Biochemist: The target is 2-C-methyl-D-erythritol 2,4-cyclodiphosphate synthase from Xanthomonas oryzae pv. oryzae.

Target sequence: MSFNFRIGQGYDVHAFGPGEHVMLGGVRVAHSHGVLAHSDGDVVLHALCDAMLGALALGDIGRHFPPSDERWKDADSAQFLQHCDGLLRERGWRVGNADITVICERPKVGPHAVAMRERIAGLLAIELDAVSVKATTSEQLGFTGRGEGIAAQAAVLLGRIAA

Starting minibinder sequence: RRRREEGLRLARIFEDNAERPIEFLARGKYVRAAELAFADLVSFYERLIEEPEAKAVFRRLRDEFSRRFAAVLAEVLERLRRARQ

This is the structural model for those sequences.
């Protein structure tokens, strides 16, 4: 017996570094910092990839897109997400919905949440109301509270593609 | 060799994935998001597929889906223009 659904969960963190923007959910968000990453450092899309891969026990984004692999140089995280979606569908699964939380003091995520949802919905070809983006601070506690970096959590529900 | 087999597998993944931005575009609600998603998909697989025979297969698929995308885009934009009066 098998369920027609699977859950997956992902978590990603990047330290702030030089720059004037961060990529969040495929949206360029102005900020006094960038992030330290080999790719565009989009913690939202990375966490989402990890959730999707995790739901099928396929490991994490680093296993599939190692920083040392020249094929991924200059690839943006939206492309990683589309590839992960392709891996799911190859195995008979699709994303049903995604629920995302961004953890940072700055930048403020709320004004960008609809744009992020629209971008992700397009990348996964699912309805807007199947993508939820939320944000919270760490109340100035810990590395996110000290403004050292930005974190994201993602959860997905996968559905089996009908035969 | 295995490089050809992998390239052809990647071309099939592109083919399977390319339909979805077109279907999403056809809904008319998220035109810009669909355009970006299709462009991202094409550029990613074009770079990823290096083996020459597989790249040729990919490019034929890319051209086919690009024509379909453009046709649907024209239809959607016309529909949206008419709906504005």
């Amino acid at each position: 017996m098998s369920f027609n659904f699977r859950i997956g969960q992902g978590y990603d963190v990047h330290a702030f570094g030089p720059g004037e923007h961060v990529m969040l959910g495929g949206v360029r968000v102005a900020h006094s910092h960038g992030v330290l990453a080999h790719s565009d450092g989009d913690v939202v899309l990375h966490a989402l990839c990890d959730a999707m891969l995790g739901a099928l026990a396929l490991g994490d984004i680093g296993r599939h897109f190692p920083p040392s692999d020249e094929r991924w140089k200059d690839a943006d995280s939206a492309q990683f997400l589309q590839h992960c979606d392709g891996l799911l569908r190859e195995r008979g699964w699709r994303v049903g919905n995604a629920d995302i939380t961004v953890i940072c003091e700055r930048p403020k995520v709320g004004p960008h949440a609809v744009a992020m949802r629209e971008r992700i919905a397009g990348l996964l070809a699912i309805e807007l109301d199947a993508v939820s983006v939320k944000a919270t601070t760490s109340e100035q506690l810990g590395f996110t509270g000290r403004g050292e970096g930005i974190a994201a959590q993602a959860a997905v529900l996968l559905g089996r593609i009908a035969a | 060799r295995r490089r050809r087999e992998e390239g052809l597998r990647l071309a099939r993944i592109f083919e399977d994935n390319a339909e979805r931005p077109i279907e999403f575009l056809a809904r008319g609600k998220y035109v810009r998001a669909a355009e970006l998603a299709f462009a991202d998909l094409v550029s990613f697989y074009e770079r990823l597929i290096e083996e020459p025979e597989a790249k040729a297969v990919f490019r034929r698929l890319r051209d086919e889906f690009s024509r379909r995308f453009a046709a649907v885009l024209a239809e959607v934009l016309e529909r949206l223009r008419r709906a504005r009066q």

Structural biologist: All structures and binding effects here are computed, not measured.

Biochemist: In which direction does A33Q push predicted binding?

Structural biologist: Nowhere; it stays about level. In binder helix 2, alanine grazes target E118 and G122. The longer glutamine rests against E118 without evident benefit, so the start remains the parent sequence.

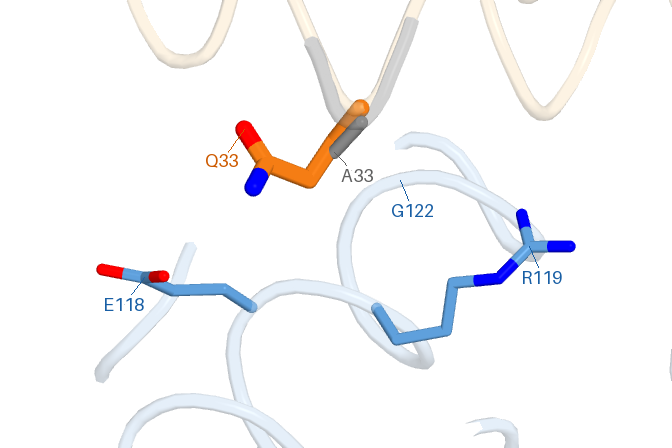
A33Q near target E118, R119 and G122, with the old side chain gray, the new one orange and target residues blue. These views use one predicted model apiece and draw its polar contacts as dashes; the description keeps to bonds found in a majority of the models.

Biochemist: Judge the L41S variant: does predicted binding drop?

Structural biologist: No, it holds steady. Serine gives up this helix 2 leucine's packing against target Q82 but keeps the backbone hydrogen bond. New contacts, from binder I13 to target G86 and binder N17 to Q82's backbone, may compensate. The parent sequence stays.

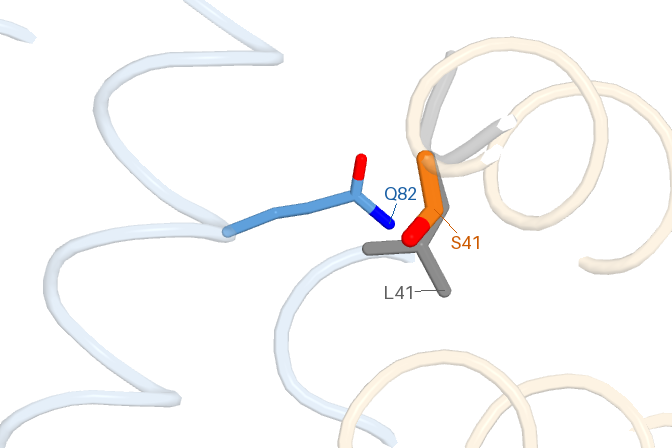
L41S beside target Q82.

Biochemist: Pick the word for predicted binding with Y30A+Y45F: stronger or weaker?

Structural biologist: Weaker, so neither is kept. The binder's loop residue Y30 lies against target L128, while Y45 in helix 2 contacts and hydrogen-bonds to target H83. Alanine removes a ring and phenylalanine a hydroxyl, but the variant cannot be placed reliably, and neither loss can be singled out.

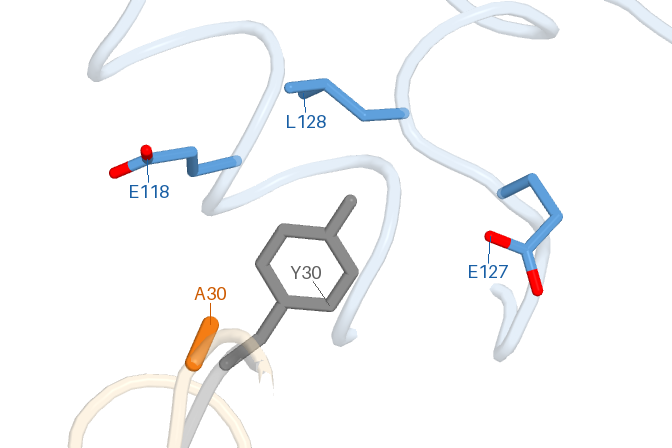
Y30A laid onto the parent's pose, near target E118, E127 and L128.

Biochemist: Which way does N17Q move predicted binding?

Structural biologist: Sharply upward. In binder helix 1, asparagine only skims target Q82 and G86. Glutamine, a methylene longer, hydrogen-bonds to target D85 and Q82's backbone, and settles against D85 and G86. That reach seems to outweigh losses elsewhere, including binder R20's salt bridge to D85. N17Q joins the parent sequence.

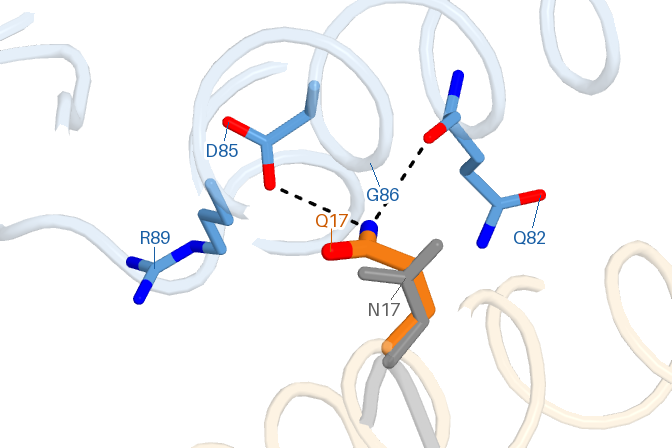
N17Q with target Q82, D85, G86 and R89.

Biochemist: Does R20H lower predicted binding?

Structural biologist: Yes, steeply. This helix 1 arginine lies against target R89 and A125, despite sharing R89's positive charge. Histidine keeps both contacts and adds a hydrogen bond to R89, which looks favorable. Binder R27 loses its hydrogen bond to A125's backbone, but the contacts don't readily explain so large a fall. R20 stays.

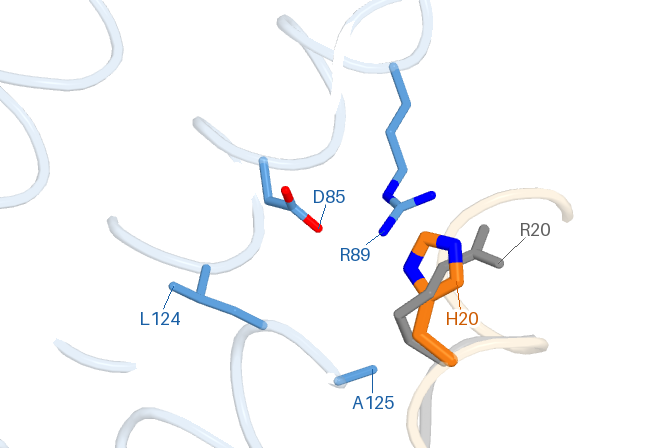
R20H with target D85, R89 and A125.

Biochemist: Is I13V predicted to bind more strongly or more weakly?

Structural biologist: Much more weakly. In binder helix 1, isoleucine covers target G86 and E90, whereas the shorter valine hardly reaches E90. Binder Q17 also loses its hold on target D85. Isoleucine may fill the space beside the glycine while supporting Q17, a turn away. It stays.

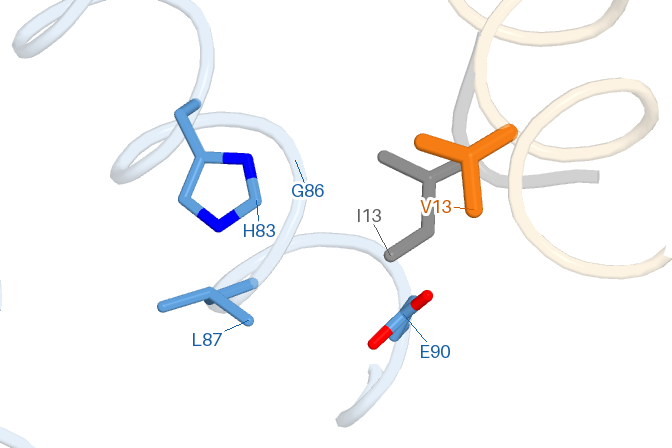
I13V with target G86, L87 and E90.

Biochemist: In which direction does R9A+I13L push predicted binding?

Structural biologist: Far downward. Both sit in binder helix 1. Alanine removes R9's salt bridge to target E90, along with its proximity to the like-charged target R91. Leucine touches E90 but leaves target G86, and binder Q17 loses its hydrogen bonds to target Q82 and D85. Either substitution could be responsible; neither is kept.

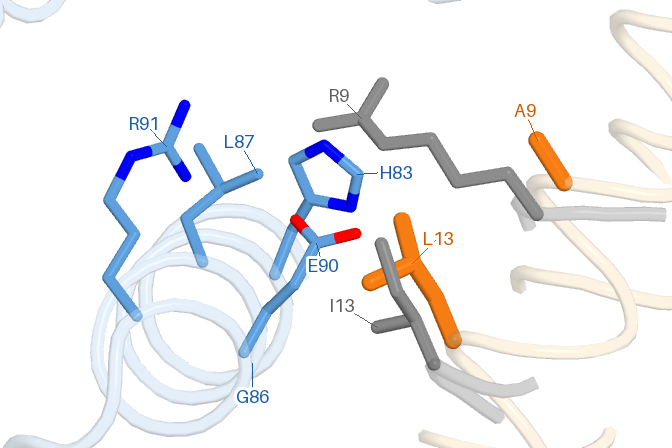
R9A+I13L with target G86, E90 and R91.

Biochemist: Judge L41N: does modelled binding drop?

Structural biologist: Yes, greatly. Leucine in binder helix 2 leans on target Q82; with asparagine, there is no dependable binding arrangement to inspect. Serine was tolerated, though before N17Q, so lost hydrophobicity alone is an inadequate explanation. L41 stays.

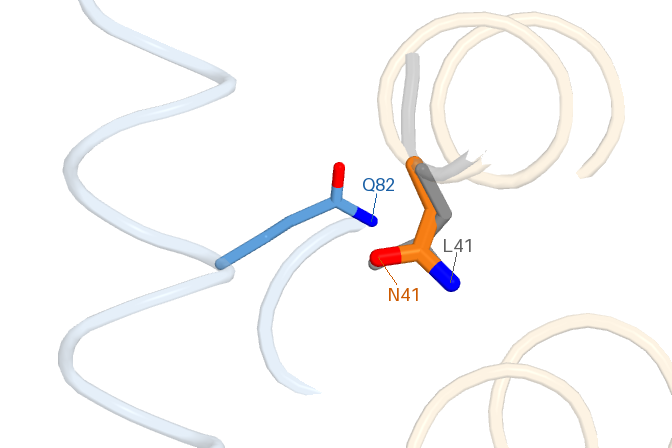
L41N beside target Q82.

Biochemist: Stronger or weaker: what is predicted for F24R+Y45D?

Structural biologist: Far weaker. F24 in binder helix 1 covers the small target residues A121, G122 and A125, while Y45 in helix 2 engages target H83. Replacing both rings with charged groups plausibly spoils that packing, but the variant's placement is uncertain and the effects are inseparable. The parent sequence stands.

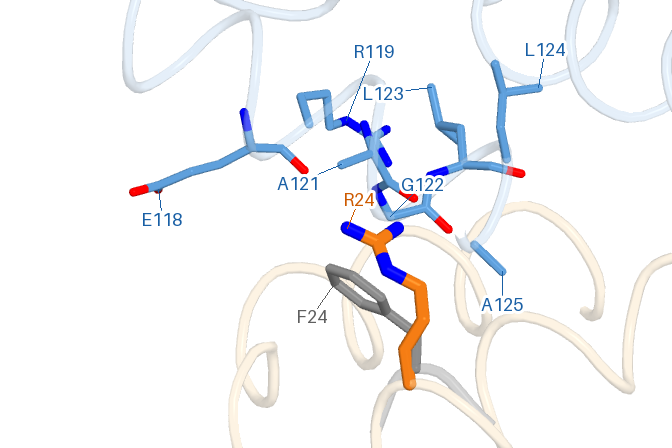
F24R laid onto the parent's pose, near target A121, G122 and A125.

Biochemist: Where does L48D send predicted binding?

Structural biologist: A long way down. This helix 2 leucine nestles against target R71 and W72. Aspartate might suit the arginine's charge but is probably a poor partner for the tryptophan's ring. No trustworthy pose emerges to check that, and L48 stays.

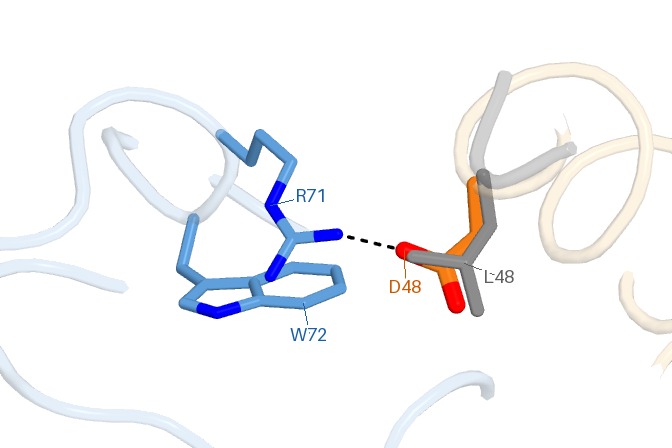
L48D with target R71 and W72.

Biochemist: Judge P21T+L36E: does predicted binding drop?

Structural biologist: No, it climbs. P21 in binder helix 1 has no lasting target contact; threonine brushes target A125 and may regularize the helix by restoring a backbone NH. In helix 2, glutamate touches target R119 less than leucine does, but brings a complementary charge. Binder D16 gains a salt bridge to target R89, while binder Q17, R20 and R27 shed some contacts. Neither substitution earns separate credit, and both enter the parent sequence.

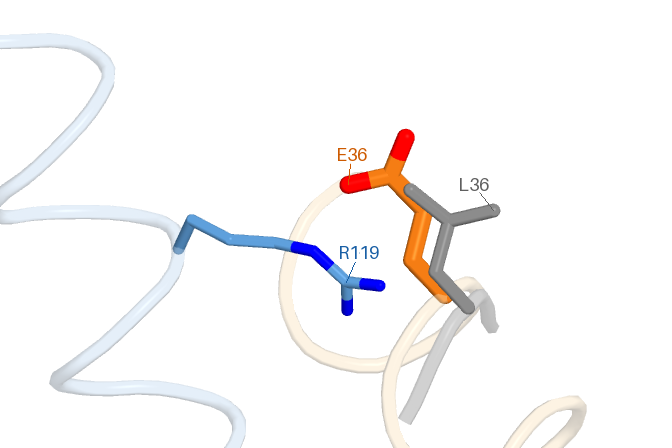
L36E beside target R119.

Biochemist: Pick the word for I13K's predicted binding: stronger or weaker?

Structural biologist: Weaker, by a lot. Lysine preserves this helix 1 position's packing against target G86 and E90, even adding a salt bridge to E90. However, binder R9 stops packing against E90, and binder D16 loses its bridge to target R89. Lysine may be disturbing its neighbors, and it is not kept.

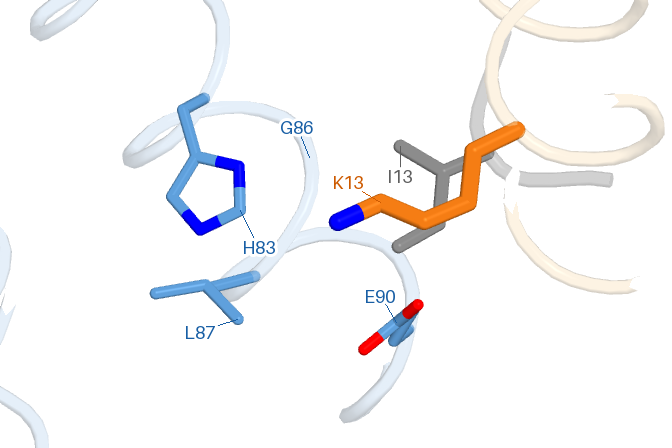
I13K with target H83, G86, L87 and E90.

Biochemist: In which direction does Y30S push predicted binding?

Structural biologist: Upward. Tyrosine in the binder's loop rests against target E118 and L128, while serine scarcely meets E118. Elsewhere, binder Q17 and E36 gain packing with target D85 and R119, respectively, and binder R27 recovers its hydrogen bond to target A125's backbone, although binder R47 loses its bond to target Q79. A small polar residue may let the helices settle better. Y30S joins the parent sequence.

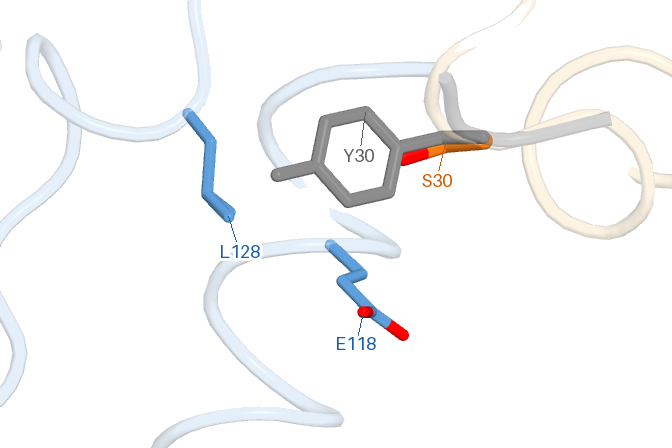
Y30S with target E118 and L128.

Biochemist: Does predicted binding fall with R27M?

Structural biologist: No, it holds about steady. This helix 1 arginine forms a salt bridge with target E127 and a hydrogen bond to target A125's backbone; methionine merely grazes target I126 and E127. Those polar contacts apparently add little overall. The parent sequence keeps R27.

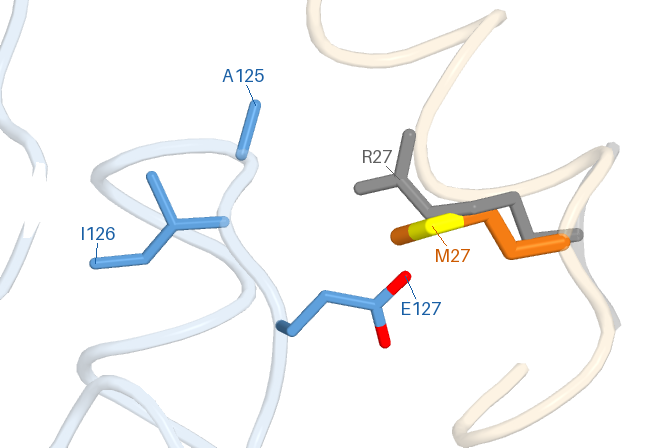
R27M with target A125, I126 and E127.

Biochemist: With Y30S in place, is I13K's predicted binding stronger or weaker?

Structural biologist: Again far weaker. Lysine still meets target G86 and E90 from helix 1, but in this step it forms no salt bridge, and binder Q17 loses its hydrogen bond and packing with target D85. That again suggests disturbed neighbors, and I13 stays.

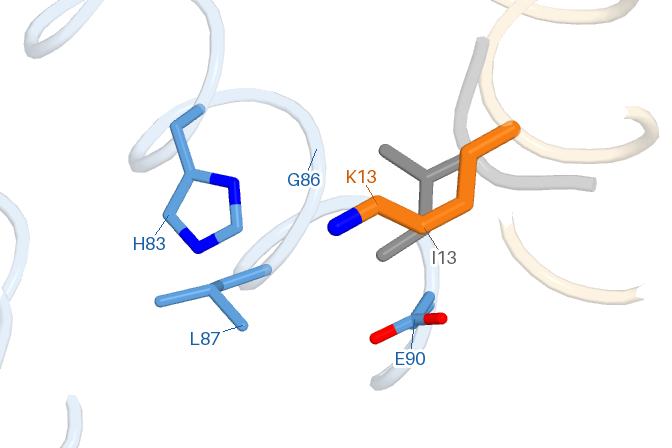
I13K among target H83, G86, L87 and E90.

Biochemist: Which design comes out best overall?

Structural biologist: The one carrying N17Q+P21T+Y30S+L36E. It is predicted to bind far better than the start, with a confidently modelled interface.

Final sequence: RRRREEGLRLARIFEDQAERTIEFLARGKSVRAAEEAFADLVSFYERLIEEPEAKAVFRRLRDEFSRRFAAVLAEVLERLRRARQ

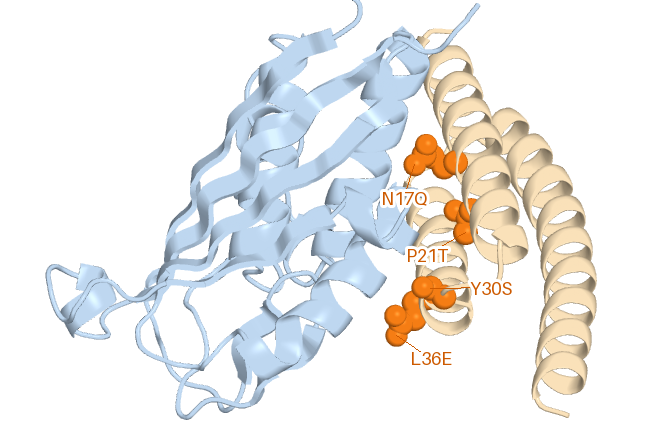
The whole final complex, with the target pale blue, the binder pale orange and side chains that differ from the start as orange spheres.

Biochemist: What does this target want from a binder?

Structural biologist: On binder helix 1, the predictions favor glutamine at 17, long enough to hydrogen-bond with target Q82 and D85, and isoleucine at 13 over target G86 and E90. Arginine is preferred to histidine at 20. Binder R9 and D16 pair with target E90 and R89, and binder F24 covers the patch around target G122, though their individual contributions are untested.

On binder helix 2, the favored design presents hydrophobic and aromatic side chains, F44, Y45 and L48, to the surface formed by target W72 and H83. Its acidic E36 and D40 form salt bridges with target R119, although L36E is supported only together with P21T. In the binder's loop, small polar serine is favored over tyrosine at 30.

The predictions argue against valine or lysine at binder position 13, asparagine at 41, aspartate at 48, and the combinations R9A+I13L, Y30A+Y45F and F24R+Y45D. They also suggest that a new hydrogen bond or salt bridge should be weighed against what the neighboring residues lose.